Tuning a nanobody against dihydroneopterin aldolase

How do you get a nanobody to sit on a largely helical surface where exposed aromatic rings lie among acids, bases and small polar groups? The rings offer hydrophobic contact, but any polar group covered along the way gives up water and needs a partner in return. That was the problem posed by this site on dihydroneopterin aldolase from Alphaproteobacteria.

Target sequence: MNTTKIIVRDFILPARIGIYPDEQQKTQNICVNVTLNLGDFRVAHDKIESTVSYADIIDEIRKQSGIHYNLVETLAEYIASFALTDSRVIDATVQVEKIEIYPDARVGCCITRSRS

Starting nanobody: QVQLVESGGGLVQAGGSLRLSCTASGRTSNIILMAWFRQAPGKEREFLATVFWITGFTYYMDSVKGRFTISRDKGKNTVYLQMDSLKPEDTAVYYCTAVIYNGRVEDYWGQGTQVTVSS

The two are predicted to dock like this:
């Protein structure tokens, strides 16, 4: 089975995530990883319009830095839903981690979503 | 370019139910999510629930979880809010929102529909 995946790896951005009052007012760095499964996708020409562009994903993730989320899961759902607006994407895997909560651990969620 | 029209509000006795609807029309080719908010007199606008349009995943605030159900009909570009076990504290103007991608991400809001729960 041939598969093509588009990746955005280790995207670090400031975000406000949490349900506690100090988390709601305080930014922290989070790490986002996105994998878009295109299945048996084949680039017909060596042109950017012939493939799914990770630039749009990066731009949309960057816009989230000013938005407060209660849970990392909700941010991950948003990114997955945005990625699926491109019909060539079969499924999207999104991992969102809080990287500043613990000195010795990263915590968060990883979801995989497809069209329903 | 996009209009959201809410309906289904009204007056209801405590313990009763209402179903709100919101239909998106216009340039609605790629809805990312639709959501419901409410605003009671003298209070800030409060998020209630979201449905992520393509995946069907839903998210609820704890204050309404178990009493309110959000759902979608993709064919009609319509989101619903089924509200059960209504309390006088649920009295508010209820707003529908949509986040839509038409080459850029755009946020839209409806004009709101009044829900009044009598004790």
């Amino acid at each position: 089975m041939n598969t093509t995946k588009i990746i955005v790896r280790d995207f670090i951005l400031p975000a406000r995530i949490g349900i506690y009052p100090d988390e709601q007012q305080k930014t922290q760095n989070i790490c986002v990883n996105v994998t878009l499964n295109l299945g048996d996708f084949r680039v017909a020409h060596d042109k950017i319009e012939s493939t799914v562009s990770y630039a749009d994903i990066i731009d949309e993730i960057r816009k989230q830095s000013g938005i407060h989320y209660n849970l990392v899961e909700t941010l991950a759902e948003y990114i997955a839903s945005f990625a699926l607006t491109d019909s060539r994407v079969i499924d999207a895997t999104v991992q969102v981690e809080k990287i500043e909560i613990y000195p010795d651990a990263r915590v968060g969620c990883c979801i995989t979503r497809s069209r329903s | 370019q996009v209009q959201l029209v809410e309906s289904g509000g009204g007056l209801v006795q405590a313990g009763g139910s209402l179903r709100l609807s919101c239909t998106a029309s216009g340039r609605t080719s790629n809805i990312i999510l639709m959501a419901w908010f409410r605003q009671a007199p003298g209070k800030e606008r409060e998020f209630l629930a979201t449905v992520f349009w393509i995946t069907g995943f839903t998210y609820y605030m704890d204050s309404v979880k178990g009493r309110f159900t959000i759902s979608r009909d993709k064919g009609k570009n319509t989101v619903y809010l089924q509200m059960d076990s209504l309390k006088p504290e649920d009295t508010a103007v209820y707003y529908c929102t949509a986040v839509i991608y038409n080459g850029r991400v755009e946020d839209y809001w409806g004009q709101g529909t009044q829900v009044t729960v009598s004790s």

Numbering runs sequentially along each chain rather than following an antibody scheme. The structures and binding effects below may look believable, but all were computed and none was measured.

At the start, the binder's CDR1 lay against target residues Y78, S81, F82 and T85. CDR2 stretched from the target's E77 to the R113–S116 segment at the end of its chain, and CDR3 reached target E60 and F82. Each variant was built on, and compared with, the best design up to that point, which I'll call the template. Mutations always refer to the binder.

1. I'd call N30G neutral for predicted binding. The asparagine in CDR1 had rested against target T85, and glycine, with no side chain, only grazed it. That contact apparently contributed little, and the template kept N30.

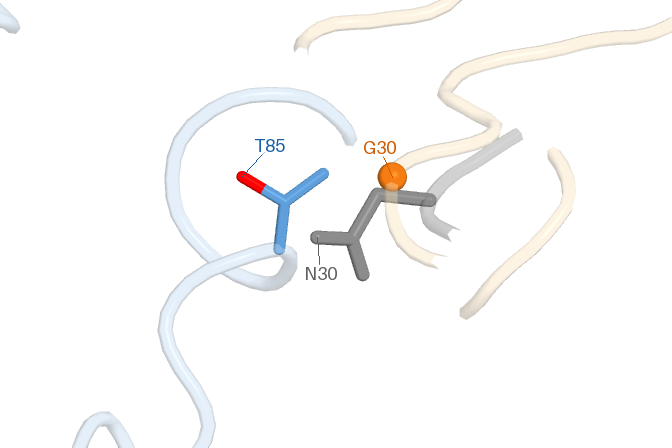
N30G beside target T85, with the old side chain in gray, the new one in orange and target residues in blue. The close-ups each come from a single predicted structure, whose polar contacts are dashed; the text counts only contacts that most of the models share.

2. The binder bearing F57Q was predicted to engage the target more tightly than the template did. In CDR2, phenylalanine had contacted target E77, whereas glutamine lay against both E77 and R113. The binder's framework residue R72 also gained a hydrogen bond to the backbone of target S116. My inference is that a bulky aromatic ring was a poor neighbour for these charged side chains. F57Q was carried forward.

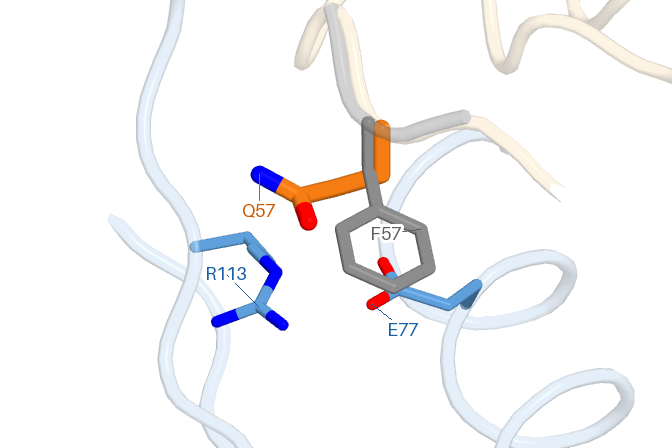
F57Q with target E77 and R113.

3. Here's what I32V plus V105W did: predicted affinity fell sharply, and no reliable bound structure emerged. I32 in CDR1 had nestled against target Y78, S81 and F82, with its backbone hydrogen-bonded to S81, while V105 in CDR3 had touched target E60 and F82. Valine may have underfilled the first spot, or tryptophan overcrowded the second. Neither was kept.

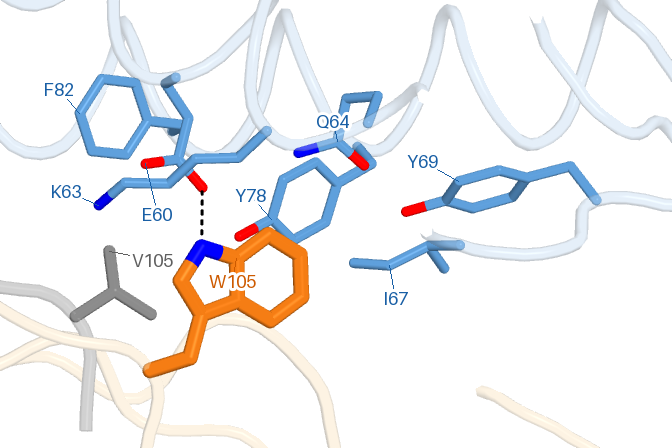
V105W among target residues including E60, K63, Y78 and F82.

4. I'd call F52W with Y101R a heavy loser for predicted binding. Tryptophan in CDR2 kept the phenylalanine's contacts with target E77, Y78 and S81 and added T74. Arginine in CDR3 stayed against target F82, formed a salt bridge with D56 and hydrogen-bonded to T85. Binder Y59 lost its hydrogen bond to target N70, but otherwise this looked like a richer interface, so the contacts don't explain the size of the drop. The template stood.

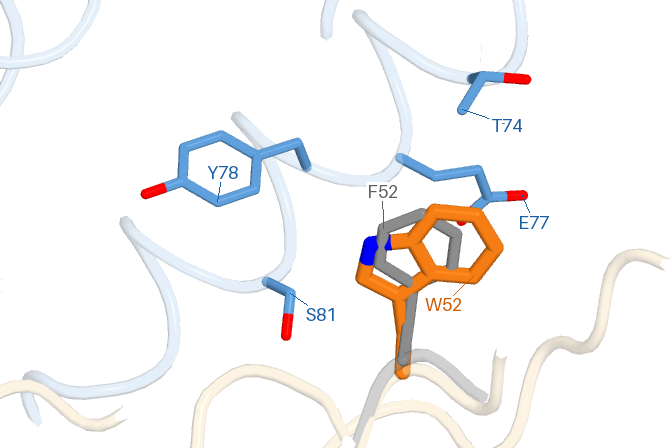
F52W with target T74, E77, Y78 and S81.

5. The binder bearing I32M and T55N was expected to hold the target far less tightly than the template, and it could not be placed with confidence. Methionine put a longer, more flexible chain where isoleucine had fitted against target Y78, S81 and F82. Asparagine replaced the CDR2 threonine that lay along target R113. Both original residues are β-branched, and their shape may have mattered, but the effects couldn't be separated. Both mutations were dropped.

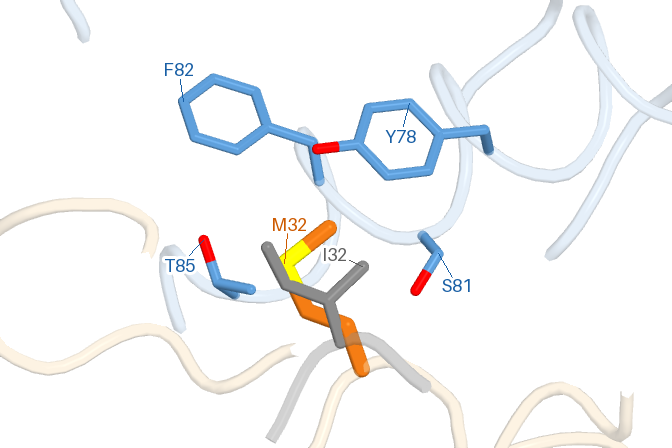
I32M with target Y78, S81, F82 and T85.

6. Together, I54T, T55K and V99T cut predicted affinity severely and left no trustworthy complex. I54 in CDR2 had contacted target L84, T85 and R115 and made a main-chain hydrogen bond with S116, while V99 in CDR3 only brushed target Y78. Lysine at 55 would have brought a positive charge up to target R113, which is a plausible cause but an unproven one. The template was unchanged.

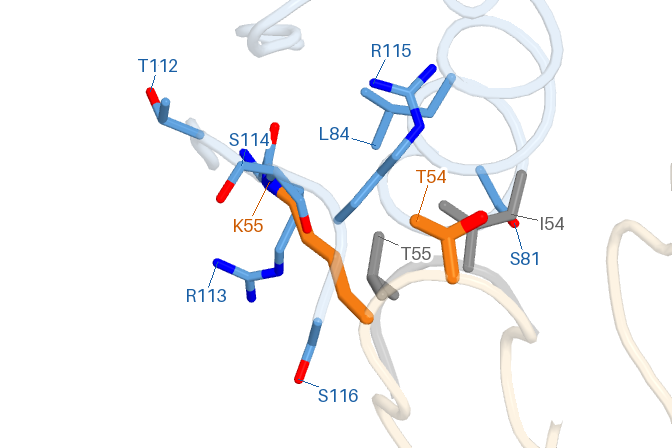
I54T and T55K laid onto the earlier design's pose, near target L84, R113, R115 and S116.

7. I'd call V99T with Y101K a winner for predicted binding. Threonine brushed target Y78 as valine had, and lysine took over the tyrosine's contact with target F82. Binder I32 lost its backbone hydrogen bond to target S81, and binder F52 lost touch with the same serine, so the contacts don't account for the gain. A lysine might suit the neighbourhood of the target's acidic D56, though no salt bridge appeared here. Both mutations joined the template, and V99T now looked the least likely culprit in variant 6.

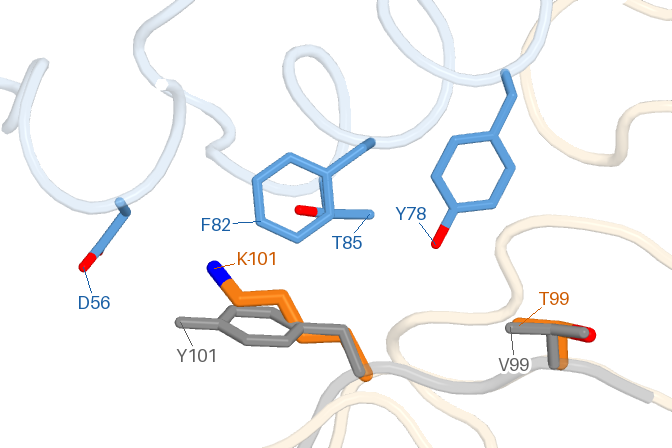
Y101K and V99T with target D56, Y78, F82 and T85.

8. With the reversion Q57F, the binder was predicted to engage the target less tightly than the template did. The ring touched target E77 but no longer R113, and a new hydrogen bond from binder T55 to E77 did not compensate. This single mutation confirmed the preference for glutamine over phenylalanine in a second background, so Q57 stayed.

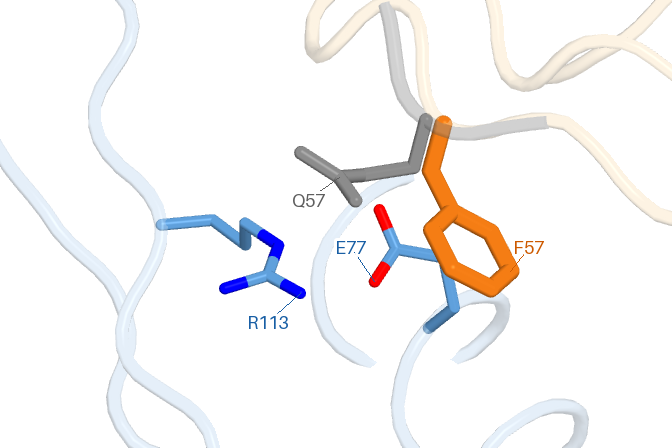
Q57F with target E77 and R113.

9. Here's what I54Q, Y59K and V105A did: they raised predicted affinity. Q54 kept the contacts with target L84 and T85 and the main-chain bond with S116. It gave up R115 but settled against S81, hydrogen-bonding to it through the backbone. K59 in CDR2 lost the tyrosine's bond to target N70 and only skimmed E73 and T74. A105 traded contact with target E60 and F82 for a backbone hydrogen bond to K63.

Elsewhere, binder I32 and F52 recovered their interactions with target S81, and binder K101 formed a salt bridge with target D56. The loops seem to have seated better as a whole, though no single mutation can take the credit. All three were carried forward.

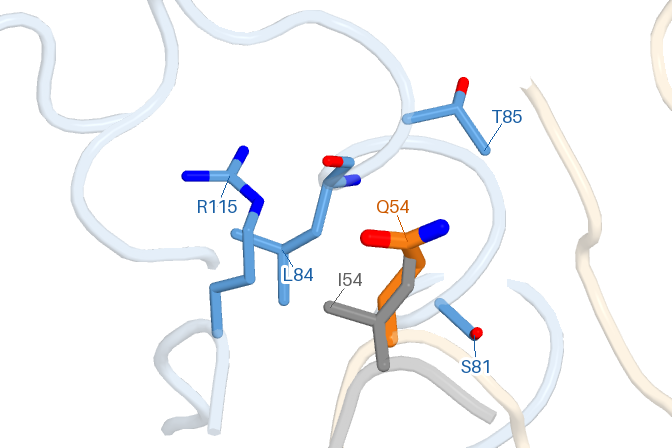
I54Q with target S81, L84, T85 and R115.

10. I'd call I31T with Q57P neutral for predicted binding. Position 31 in CDR1 hardly reached target T85 with either side chain. Proline stayed against target E77 but lost R113, with no evident penalty. That suggests glutamine's advantage over phenylalanine had more to do with removing the aromatic ring than with reaching R113. The template stayed as it was.

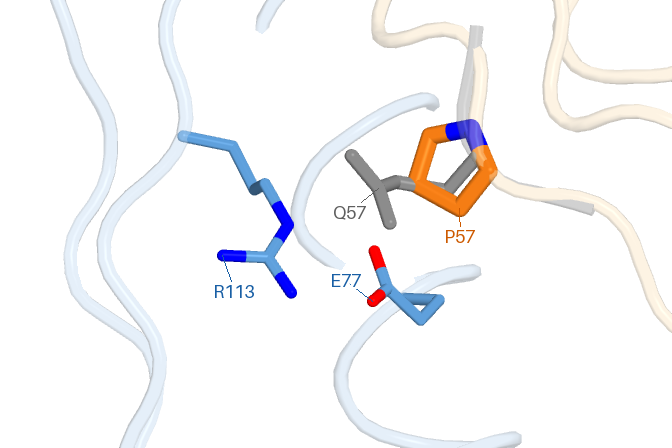
Q57P with target E77 and R113.

11. The binder bearing Q57D was modelled as engaging the target about as tightly as the template. Aspartate made a salt bridge with target R113 but also sat close to the like charge of target E77. Binder Q54 gained a hydrogen bond to target R115, while binder R104 came near the positive K63 of the target. Attraction and repulsion probably cancelled, and Q57 was retained.

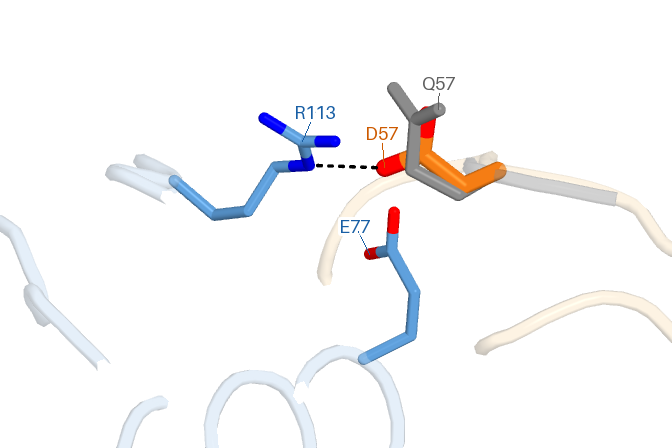
Q57D with target E77 and R113.

12. The combination of Q54I, Q57R and A105T lowered predicted affinity. Arginine mirrored the aspartate, pairing with target E77 while approaching the like charge of R113. I54 regained target R115 but lost the interactions with S81. T105 touched and hydrogen-bonded to target E60 in place of the backbone bond to K63. Binder T55 and R72 also each lost a hydrogen bond to target S116. Weaker anchoring at the two serines could explain the decline, and none of these mutations was kept.

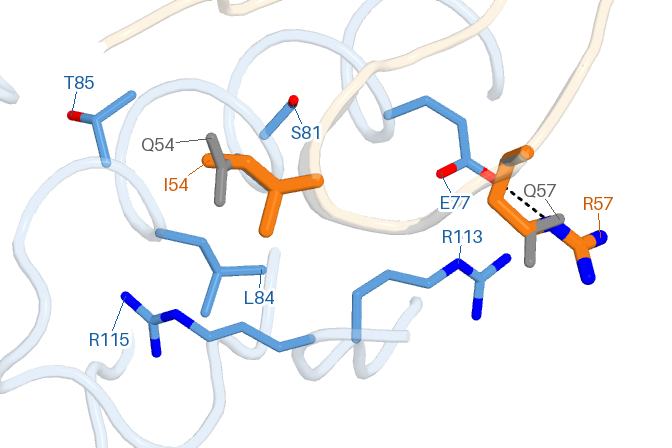
Q54I and Q57R with target E77, S81, L84, T85, R113 and R115.

13. I'd call the triple reversion Q54I, Q57F and K101Y a big loser for predicted binding. I54 again lost target S81, and the same bonds from binder T55 and R72 to target S116 disappeared, which hints that position 54 influenced them. Y101 stayed against target F82 but could not replace the salt bridge with D56. F57 touched both target E77 and R113 this time, so reaching R113 was no guarantee of a good result. The template stood.

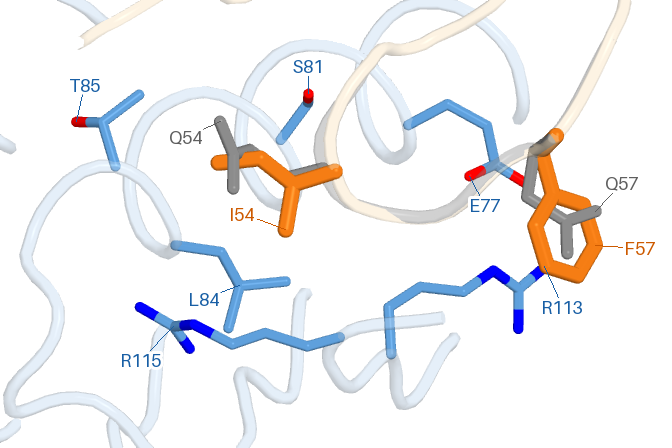
Q54I and Q57F with target E77, S81, L84, T85, R113 and R115.

14. Carrying K59I, the binder was predicted to engage the target about as tightly as the template did. Lysine had only skimmed target E73 and T74, whereas isoleucine made proper contact with T74. Neither the lost charge nor the added packing seemed to matter much, as one might expect at the rim of an interface. K59 remained.

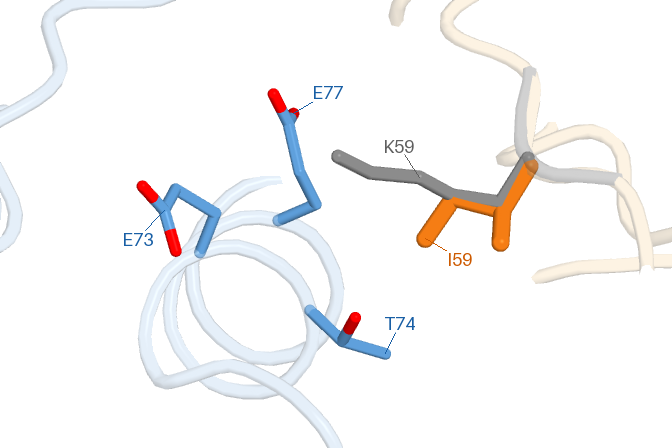
K59I with target E73, T74 and E77.

15. Here's what N30E, I32Y and T55L did: predicted affinity dropped steeply, with no dependable binding mode left. Glutamate added a charge beside target T85, and tyrosine put a large ring into the isoleucine's spot against target Y78, S81 and F82. Leucine replaced a threonine that had lain along target R113 and bonded to S116 through its backbone. Since position 30 had tolerated glycine, I suspect 32 or 55 more. All three were discarded.

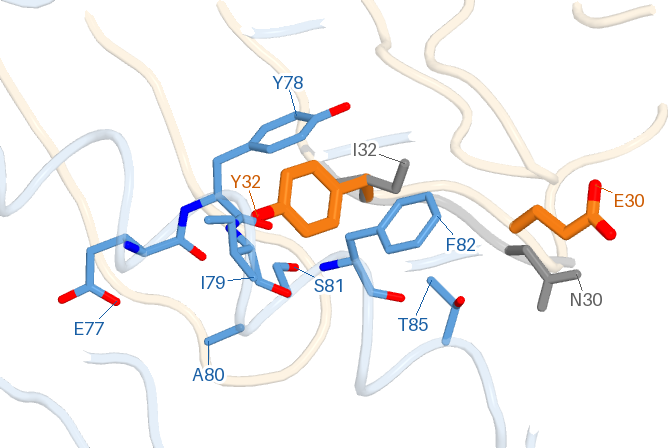
I32Y and N30E laid onto the earlier design's pose, near target Y78, S81, F82 and T85.

16. I'd call Q54R with Q57S a major loser for predicted binding, and the complex could not be modelled convincingly. Serine shortened the side chain facing target E77 and R113, but that position had already accepted proline and aspartate. Arginine is my likelier suspect, since it brought bulk and positive charge close to target R115, where glutamine had fitted against S81, L84 and T85. The template was unchanged.

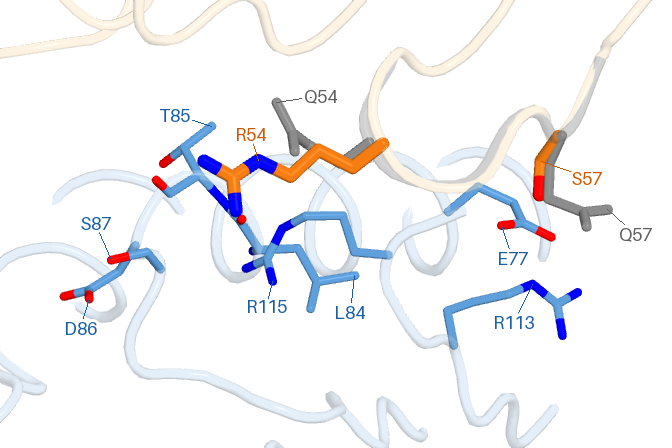
Q54R and Q57S laid onto the earlier design's pose, near target E77, L84, T85, R113 and R115.

17. The binder bearing I31F, L33M and G56S was expected to bind about as tightly as the template. Even phenylalanine at 31 scarcely reached target T85, and methionine in CDR1 preserved the leucine's contact with target Y78. Serine in CDR2 hydrogen-bonded to target S116, which glycine had only grazed, but binder R72 lost a bond to that same residue. This looked like an even trade, and the mutations were not adopted.

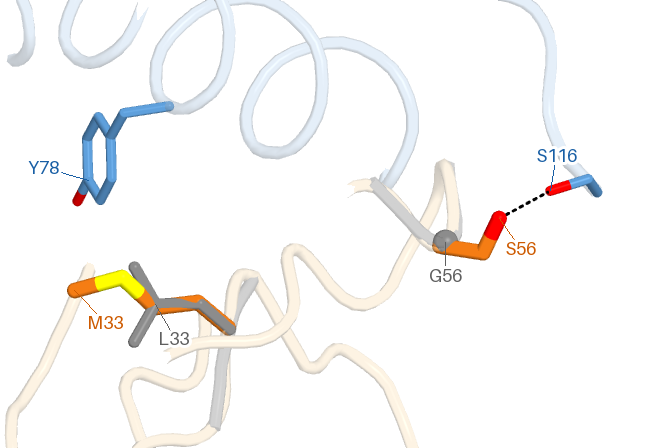
L33M and G56S with target Y78 and S116.

18. On its own, F52R lowered predicted affinity drastically and left no credible bound arrangement. The phenylalanine had lain against target E77, Y78 and S81. Arginine might in principle have paired with E77, but it replaced a flat hydrophobic ring with a flexible, charged chain that is costly to bury. Considering the tryptophan in variant 4 as well, I infer that this spot suited phenylalanine's size and character. F52 stayed.

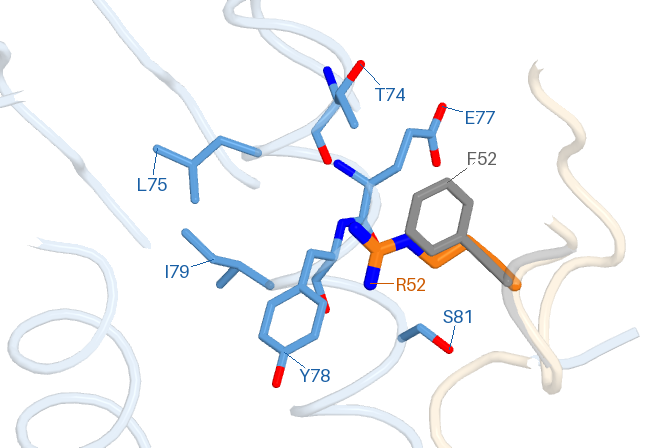
F52R laid onto the earlier design's pose, near target T74, E77, Y78 and S81.

The best design overall was variant 9, which differed from the start by I54Q, F57Q, Y59K, V99T, Y101K and V105A. It was predicted to bind far better than the starting nanobody, and its interface was modelled with confidence.

Final nanobody: QVQLVESGGGLVQAGGSLRLSCTASGRTSNIILMAWFRQAPGKEREFLATVFWQTGQTKYMDSVKGRFTISRDKGKNTVYLQMDSLKPEDTAVYYCTATIKNGRAEDYWGQGTQVTVSS

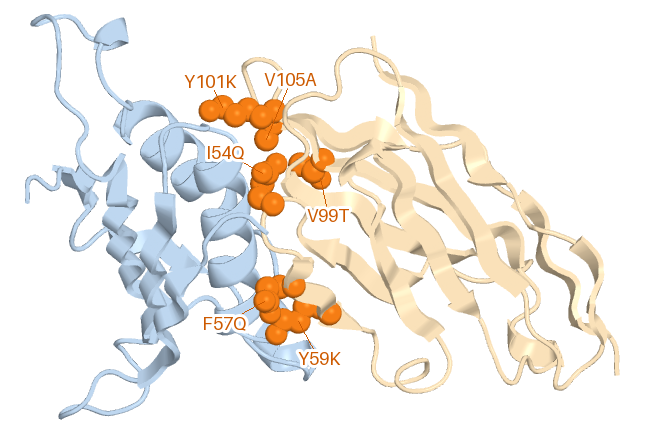
The whole final complex, with the target in pale blue, the binder in pale orange and the side chains that differ from the start as orange spheres.

So what does this target want? The predictions favor a hydrophobic centre, with binder I32, L33 and F52 covering the target helix around Y78, S81 and F82. F52 had the most direct support. Every variant that altered I32 or its CDR2 counterpart T55 fared very badly, though always with other mutations present, so I would leave both alone.

Around that centre, the predictions favor polar side chains and backbone hydrogen bonds. In the best design, binder I32, W53 and Q54 bonded to target S81, while Q54, T55, R72 and K74 held target S116. The favored combination had a neutral glutamine at 54, a lysine at 101 that lay against target F82 and paired with D56, and a small alanine at 105 near target K63. Position 57 did best with glutamine, proline or aspartate, and positions 30, 31 and 59 appeared forgiving of the substitutions that left binding predictions level.

The predictions argue against phenylalanine at 57 and arginine at 52 and, less certainly, against positive charge at 54 or 55 near the target's R113 and R115. An extra salt bridge was no assurance of tighter predicted binding either, particularly between target E77 and R113, where either charge met a repelling neighbour.